# Substitutions in a minibinder against ribonuclease P protein

The target is the ribonuclease P protein component from Microbacteriaceae.

Target sequence: MLAHPNRITRGDDYRRISRRGLRVGARGLVVLGELRTDATAPTRFGFIITKRVGAAVVRNRLRRRLKAISRELLLLVPSGASFVIRVFPEAAAYDYQELRSKVRGAVLTASERLGVRAIPEQCSCGDEVE

Starting binder: QELERMKNYYFNFEGKNVTVQYYPGATKESLVKKLIAQGYSEKEAKSIIDFLFEMIKYLEEDQ

Folding the sequences together gives this model.
């Protein structure tokens, strides 16, 4: 689960980031990134999963997976950014490892383009529950 | 006004970092040609640009 400081909860924040954020695409999703005014402020994640993606059961599972992936990414980008992850219908068909790979790639690319300091990646290949 | 709405789109496409400058009124053909000039195959360029337009469509439906 994402702790409260690591969650985007305000609708205005979602709208601003979606409209003005740095956009990084991967198959089936887009990451929209923004620098936080305070570079030491915790990194935050938000998710956009519309009804076009699938039924509520599918969307809820996808949301849970995105939260788990985002919690892992906090180890690499702990502060300085806000990321909104918008998923497209194609992402509903991904298994967990495929979704994780695409989200990580897009978020890390966004982090690099924003100039956010990132902790070097270490071996993060581990078993995940599907 | 197109210059004020120009946006950079970045992609992680099969491990490659791709940058596309999008402006209102850009055509798929013009953007595909720009990617081919950067060294992408025609198939890669079309795939990236097709997804770009799908992505923009969904982002424009955002409230």
């Amino acid at each position: 689960m994402l702790a409260h400081p690591n969650r985007i909860t305000r609708g205005d924040d979602y709208r601003r980031i979606s409209r003005r954020g740095l956009r990084v695409g991967a198959r089936g999703l887009v990451v929209l990134g923004e620098l936080r005014t305070d570079a030491t402020a915790p990194t935050r994640f938000g998710f956009i999963i519309t009804k076009r993606v699938g039924a509520a059961v599918v969307r809820n599972r996808l949301r849970r997976r995105l939260k788990a992936i985002s919690r892992e990414l906090l180890l690499l980008v702990p502060s300085g950014a806000s990321f909104v992850i918008r998923v497209f219908p194609e992402a509903a068909a991904y298994d967990y490892q495929e979704l994780r790979s695409k989200v990580r790639g897009a978020v890390l690319t966004a982090s690099e383009r924003l100039g956010v300091r990132a902790i070097p990646e270490q071996c993060s290949c581990g078993d995940e529950v599907e | 006004q197109e210059l004020e709405r120009m946006k950079n789109y970045y992609f992680n496409f099969e491990g490659k970092n791709v940058t596309v400058q999008y402006y209102p009124g850009a055509t798929k053909e013009s953007l595909v040609k720009k990617l081919i000039a950067q060294g992408y195959s025609e198939k890669e360029a079309k795939s990236i640009i097709d997804f770009l337009f799908e992505m923009i469509k969904y982002l424009e439906e955002d409230q």

All structures and changes in binding described here are computed predictions, not measurements.

## Helix 2 and strand 1 at the target's Gly25–Gly28 segment

F51I replaces a phenylalanine in binder helix 2 that rests on target Ala26, Arg27 and Gly28. The mutant ranks far higher and becomes the parent, the design on which further substitutions are made. Ile51 retains the Ala26 and Arg27 contacts, and binder Met55 now reaches target Gly25, although the binder's strands lose some contacts. A compact hydrophobic side chain may let the helix settle better.

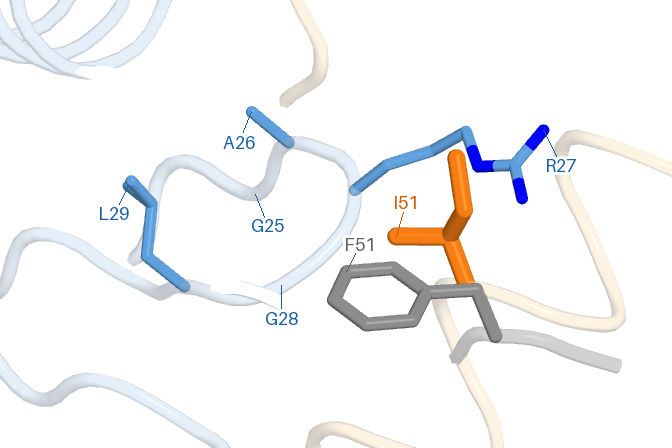
F51I near target Gly25–Leu29, with the old side chain gray, the new one orange and target residues blue. These views use one predicted model apiece and draw its polar contacts as dashes; the discussion ignores those that don't recur across predictions.

In Y10F/N12D/I51Y/E54L, the outgoing Tyr10, Asn12, Ile51 and Glu54 contact target Val24, Thr109, Ala26 and Phe88, respectively. Predicted binding is much weaker. Phe10 preserves the packing and Tyr51 adds hydrogen bonds to the target backbone, but Asp12 loses target Thr109 and Leu54 leaves target Phe88. Restoring a ring at position 51 may hurt, though its effect is not isolated.

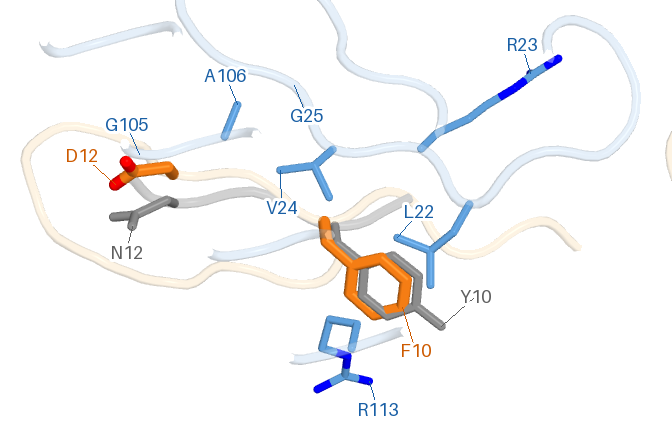
Y10F and N12D beside target Leu22–Gly25, Gly105 and Arg113.

I51N puts an amide in place of the isoleucine lying against target Ala26 and Arg27. This mutant ranks lower. Asn51 only grazes that segment, suggesting that the site needs nonpolar packing as well as modest size.

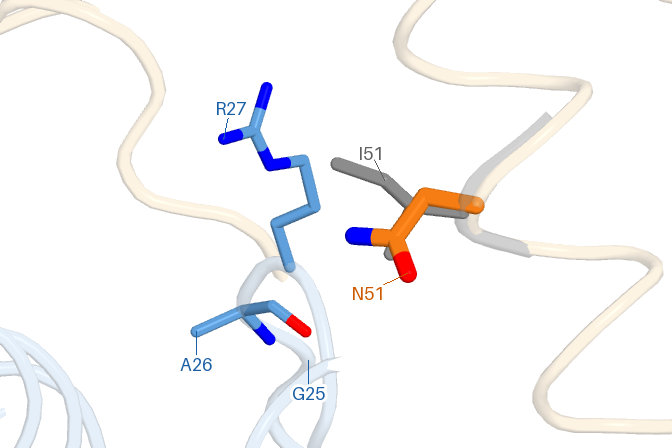
I51N beside target Gly25, Ala26 and Arg27.

F11Y adds a hydroxyl to the strand 1 ring that covers target Gly25. The mutant is predicted to bind far more weakly. Tyr11 makes the same contact, which leaves the loss unexplained; a polar group may be poorly accommodated here.

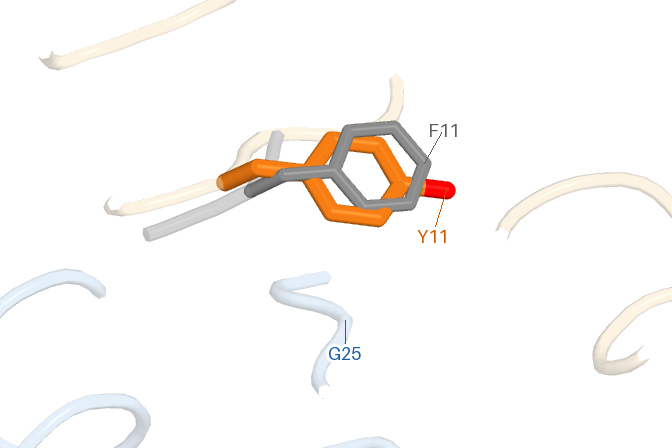
F11Y next to target Gly25.

## Strands and helices around target Arg23 and Thr109

K7R exchanges a strand 1 lysine that sits near the like charge of target Arg23. It ranks higher and is carried forward. Arg7 packs against Arg23 and hydrogen-bonds to the backbone of target Arg19, while binder Asn17 regains a bond to target Thr109. The broad, flat guanidinium group plausibly makes enough contact to offset the repulsion.

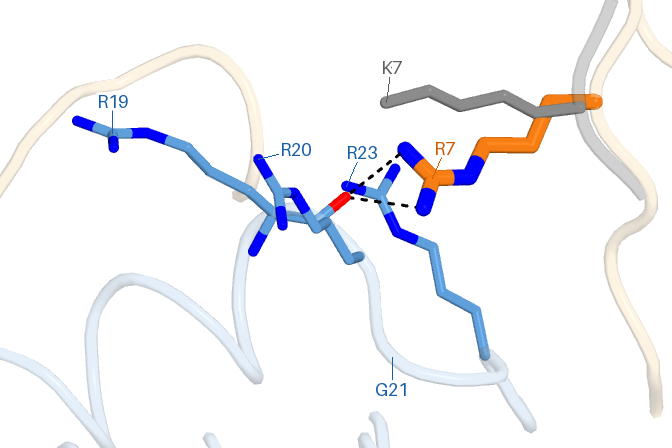
K7R beside target Arg19, Arg20, Gly21 and Arg23.

Y10L/N12Y/E54R/E61A alters Tyr10 on target Leu22 and Val24, Asn12 at target Gly105 and Thr109, Glu54 on target Phe88, and Glu61, which pairs with target Arg52. The combination ranks below the parent. Arg54 forms a salt bridge with target Glu90 but approaches target Arg27, and Tyr12 bonds backbone to backbone with target Gly25. These gains may be outweighed as Ala61 forfeits its salt bridge and Leu10 loses target Leu22 and a backbone bond to target Arg23.

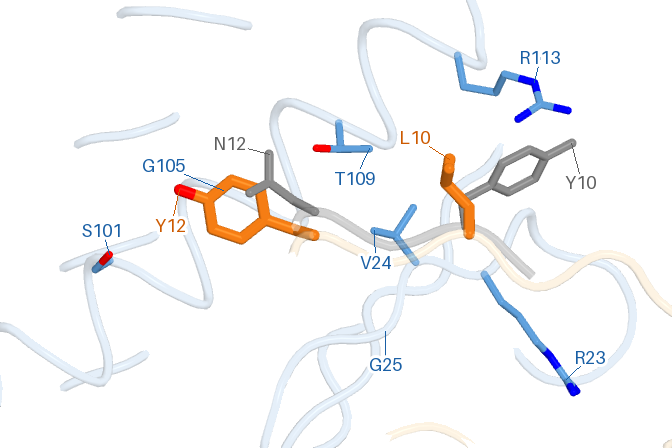
Y10L and N12Y near target Arg23–Gly25, Gly105, Thr109 and Arg113.

V32I enlarges a residue in binder helix 1 that has no stable target contact. The rank is essentially unchanged, and the parent is retained. Ile32 also stays off the interface, where an extra methylene probably matters little.

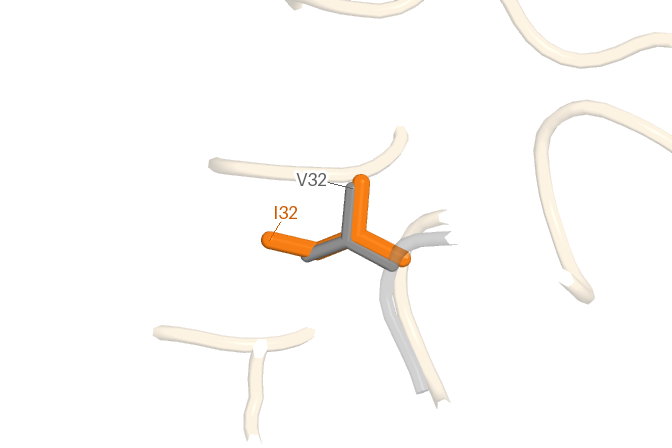
V32I, with no target residue close enough to be drawn.

R7E/N12Q/N17P/Y58F replaces Arg7 at target Arg19 and Arg23, two asparagines bonded to target Thr109, and Tyr58 on target Arg52, Phe88 and Pro89. The mutant ranks much lower, despite a new salt bridge from Glu7 to target Arg23. Gln12 keeps its hydrogen bond, but Phe58 loses target Pro89 and Pro17 loses its contacts. Proline, which lacks a backbone NH, could also disturb strand 2.

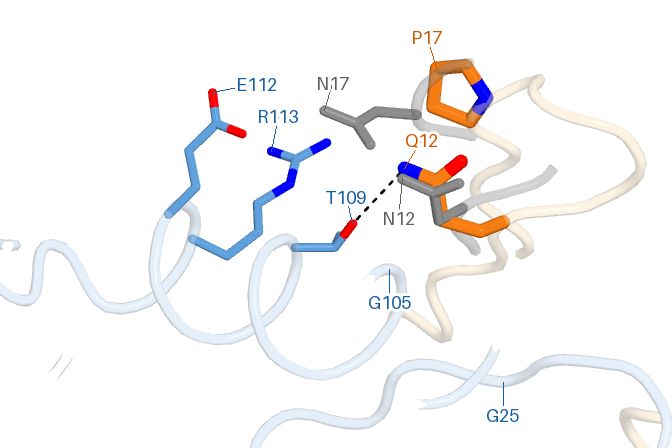
N12Q and N17P near target Gly25, Gly105, Thr109, Glu112 and Arg113.

## Helix 2 at target Phe88

E54S shortens a glutamate that lies on target Phe88, close to the like charge of target Glu90. Predicted binding is about the same, so Glu54 stays. Ser54 makes no lasting contact; lost packing and relieved repulsion may cancel.

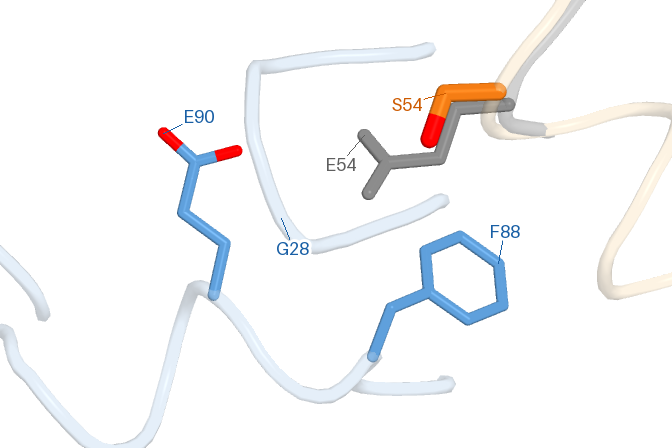
E54S near target Gly28, Phe88 and Glu90.

M55F substitutes a ring for the methionine nestled among target Gly25, Val30 and Phe88. The rank drops sharply. Phe55 contacts target Leu29 instead of Val30, and binder Asn17 loses its bond to target Thr109. A rigid ring probably fits this space less well than a flexible chain.

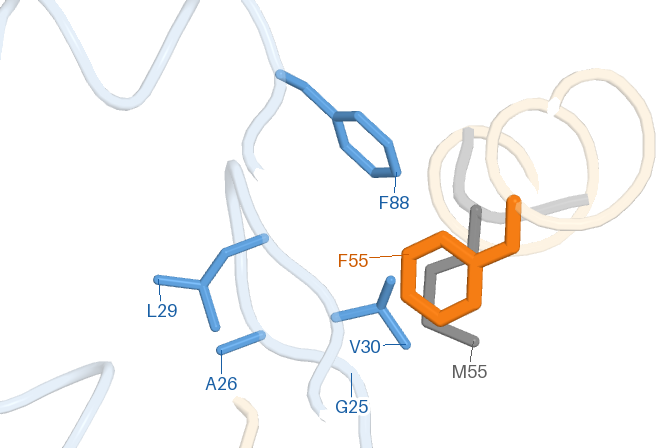
M55F among target Gly25, Ala26, Leu29, Val30 and Phe88.

## Strand 1 and helix 2 around target Gly25

F11I/N12Y/F13M/S47E changes Phe11 on target Gly25, Asn12 at target Gly105 and Thr109, Phe13, which has no persistent contact, and Ser47, which brushes target Arg27. This mutant is predicted to bind more tightly and becomes the parent. Tyr12 forms a backbone hydrogen bond with target Gly25, which Ile11 touches only lightly and binder Ile51 now packs against. Binder Glu54 gains a bond to the backbone of target Gly28, while Met13 and Glu47 add no contacts. Strand and helix may seat better together, but no single substitution can be credited.

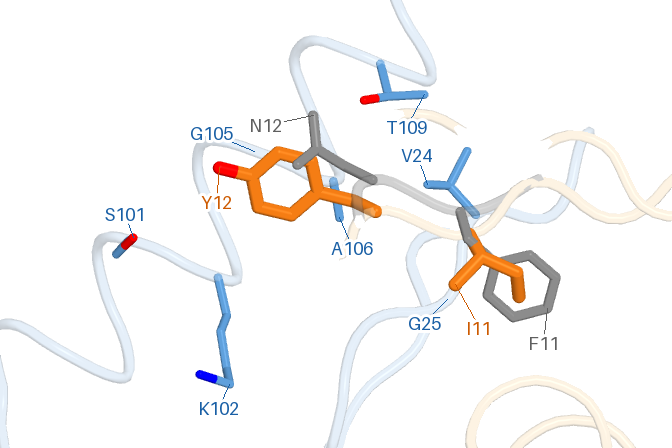
N12Y and F11I near target Val24, Gly25, Gly105, Ala106 and Thr109.

M55L introduces a branched side chain where methionine spans target Gly25, Val30 and Phe88. It ranks lower. Leu55 reaches only Val30, and binder Arg7 and Tyr9 lose contacts around target Arg23. Methionine's length seems to matter in addition to its hydrophobicity.

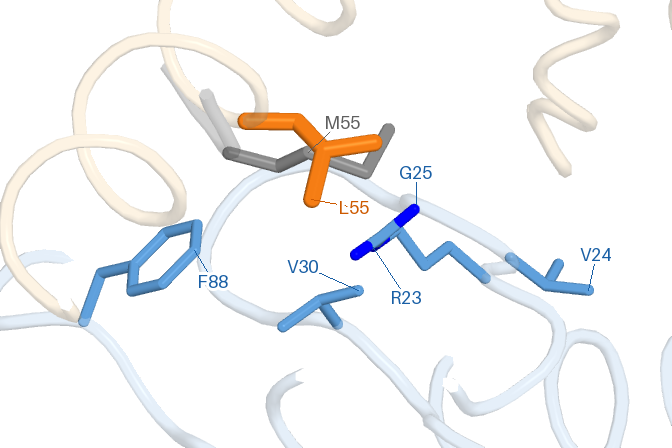
M55L near target Arg23–Gly25, Val30 and Phe88.

Y10S/I11L/E47H/I51V replaces Tyr10 across target Leu22–Val24 and Arg113, Ile11 and Ile51 at target Gly25, and Glu47 at the edge of target Arg27. Much weaker binding is predicted. Leu11 packs against Gly25, but Val51 no longer does, and His47 remains peripheral. Ser10 hydrogen-bonds to target Arg113 yet loses Leu22 and Arg23, and binder Arg7 and Tyr9 also shed contacts. Reduced packing at several sites is a likely cause.

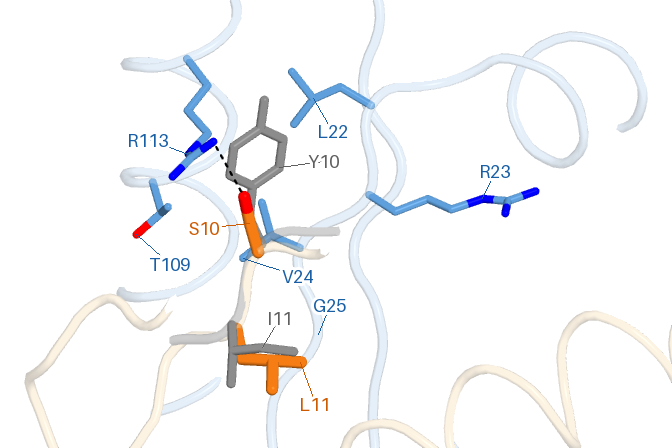
Y10S and I11L beside target Leu22–Gly25, Thr109 and Arg113.

M55F is now made in the current parent, where Met55 still contacts target Gly25, Val30 and Phe88. The mutant ranks far lower here too. Phe55 retains all of these partners, so the contacts do not account for the drop, although a poor steric fit would agree with the earlier result.

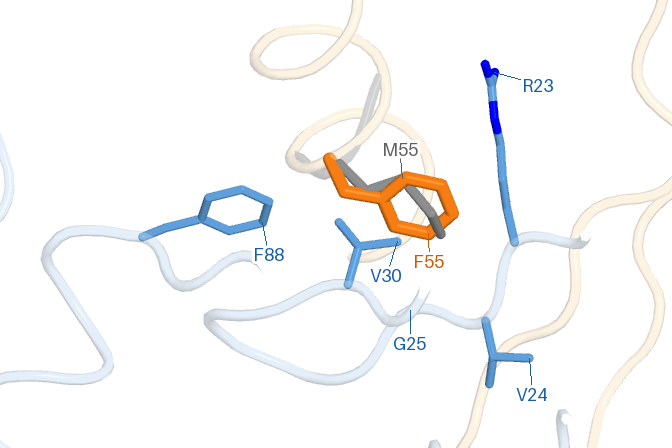
M55F near target Arg23–Gly25, Val30 and Phe88.

## Contacts along the strands and helix 2

N17M removes a strand 2 amide that both packs against and hydrogen-bonds to target Thr109. The mutant ranks about level with the parent and is not adopted. Met17 keeps only the packing, suggesting that this hydrogen bond is dispensable.

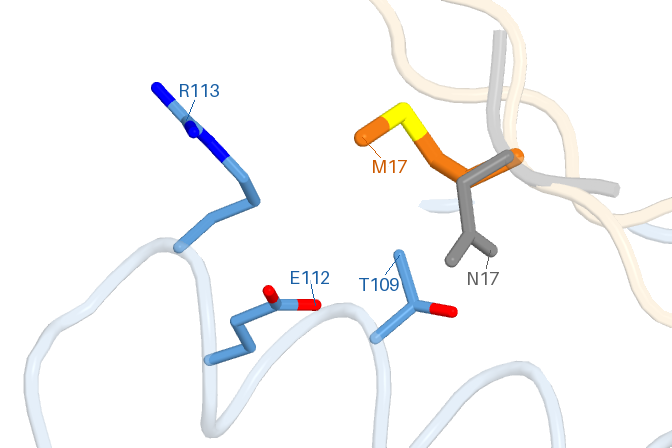
N17M near target Thr109, Glu112 and Arg113.

Y10N replaces the tyrosine that lies across target Leu22, Arg23, Val24 and Arg113 and pairs its backbone with target Arg23 and Gly25. Predicted binding weakens. Asn10 preserves the pairing and adds hydrogen bonds to Arg113 and the Arg23 backbone, but packs only against Val24. The new polar contacts apparently cannot replace the ring's broad surface.

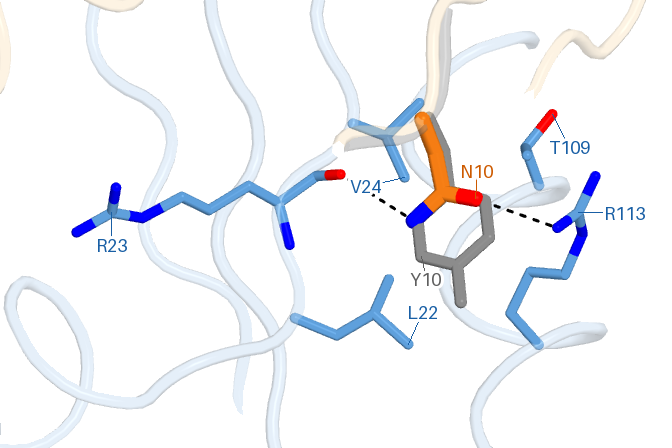
Y10N beside target Leu22–Val24, Thr109 and Arg113.

I11T changes an isoleucine that makes only slight contact with target Gly25. The mutant falls far below the parent. Thr11 skims target Val24 and Gly25, so the interface changes little. As with tyrosine here, the hydroxyl may be unfavorable, perhaps within the binder's own packing.

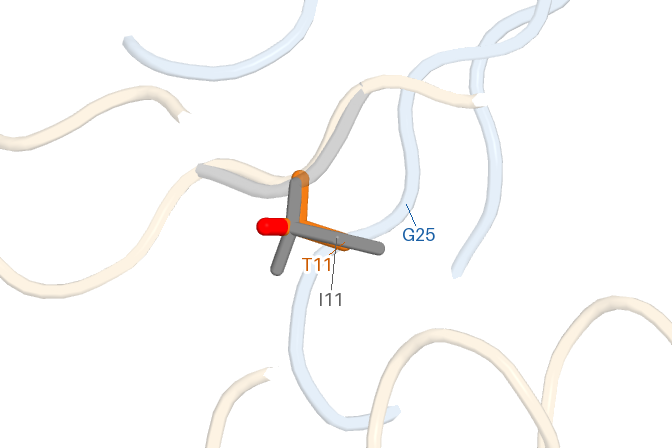
I11T next to target Gly25.

T19N/E54Q/Y58W/L59A combines changes to binder Thr19, which has no regular target contact, Glu54 at target Gly28 and Phe88, Tyr58 on target Arg52, Phe88 and Pro89, and Leu59 on target Arg23 and Leu32. It ranks much lower. Its position on the target cannot be reliably modelled, so the new contacts are unknown. A bulkier ring at 58 and lost packing at 59 are possible contributors.

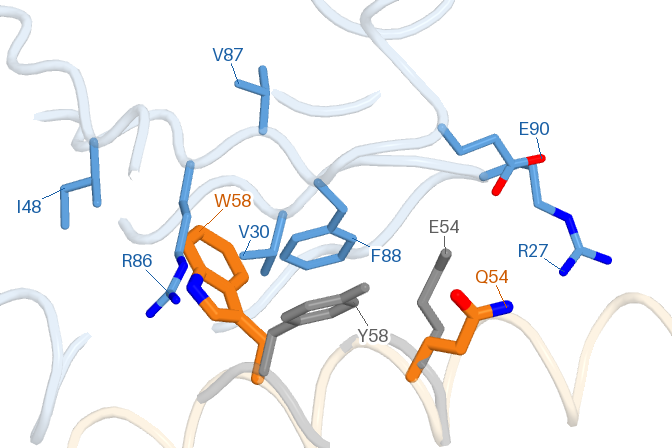
Y58W and E54Q, laid onto the parent's pose, near target Arg27, Val30, Arg86, Phe88 and Glu90.

## The interface as a whole

The best design carries K7R/F11I/N12Y/F13M/S47E/F51I. It ranks far above the starting binder, and its interface is predicted with confidence.

Final binder: QELERMRNYYIYMEGKNVTVQYYPGATKESLVKKLIAQGYSEKEAKEIIDILFEMIKYLEEDQ

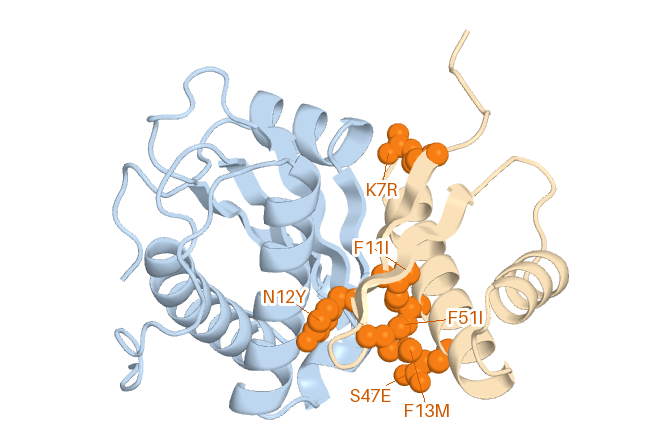
The final complex, with the target pale blue, the binder pale orange and side chains that differ from the start as orange spheres.

The predictions favor a binder strand that pairs with the backbone of target Arg23 and Gly25 through positions 10 and 12. They prefer a broad ring at 10, over target Leu22–Val24 and Arg113, and arginine over lysine at 7, despite the neighboring target Arg23. Position 11 appears to need a nonpolar residue, whereas 17 accepts either asparagine or methionine against target Thr109.

On helix 2, the favored residues are a compact, hydrophobic isoleucine at 51, against target Gly25–Arg27, and a long, flexible methionine at 55, between target Gly25, Val30 and Phe88. Position 54 tolerates serine. Binder Tyr58 and Leu59 extend the packing, and Glu61 and Asp62 form salt bridges with target Arg52 and Arg86, though none of these is tested alone. The predictions argue against hydroxyls at 11, rings or asparagine at 51, phenylalanine or leucine at 55, and trading the ring at 10 for extra hydrogen bonds.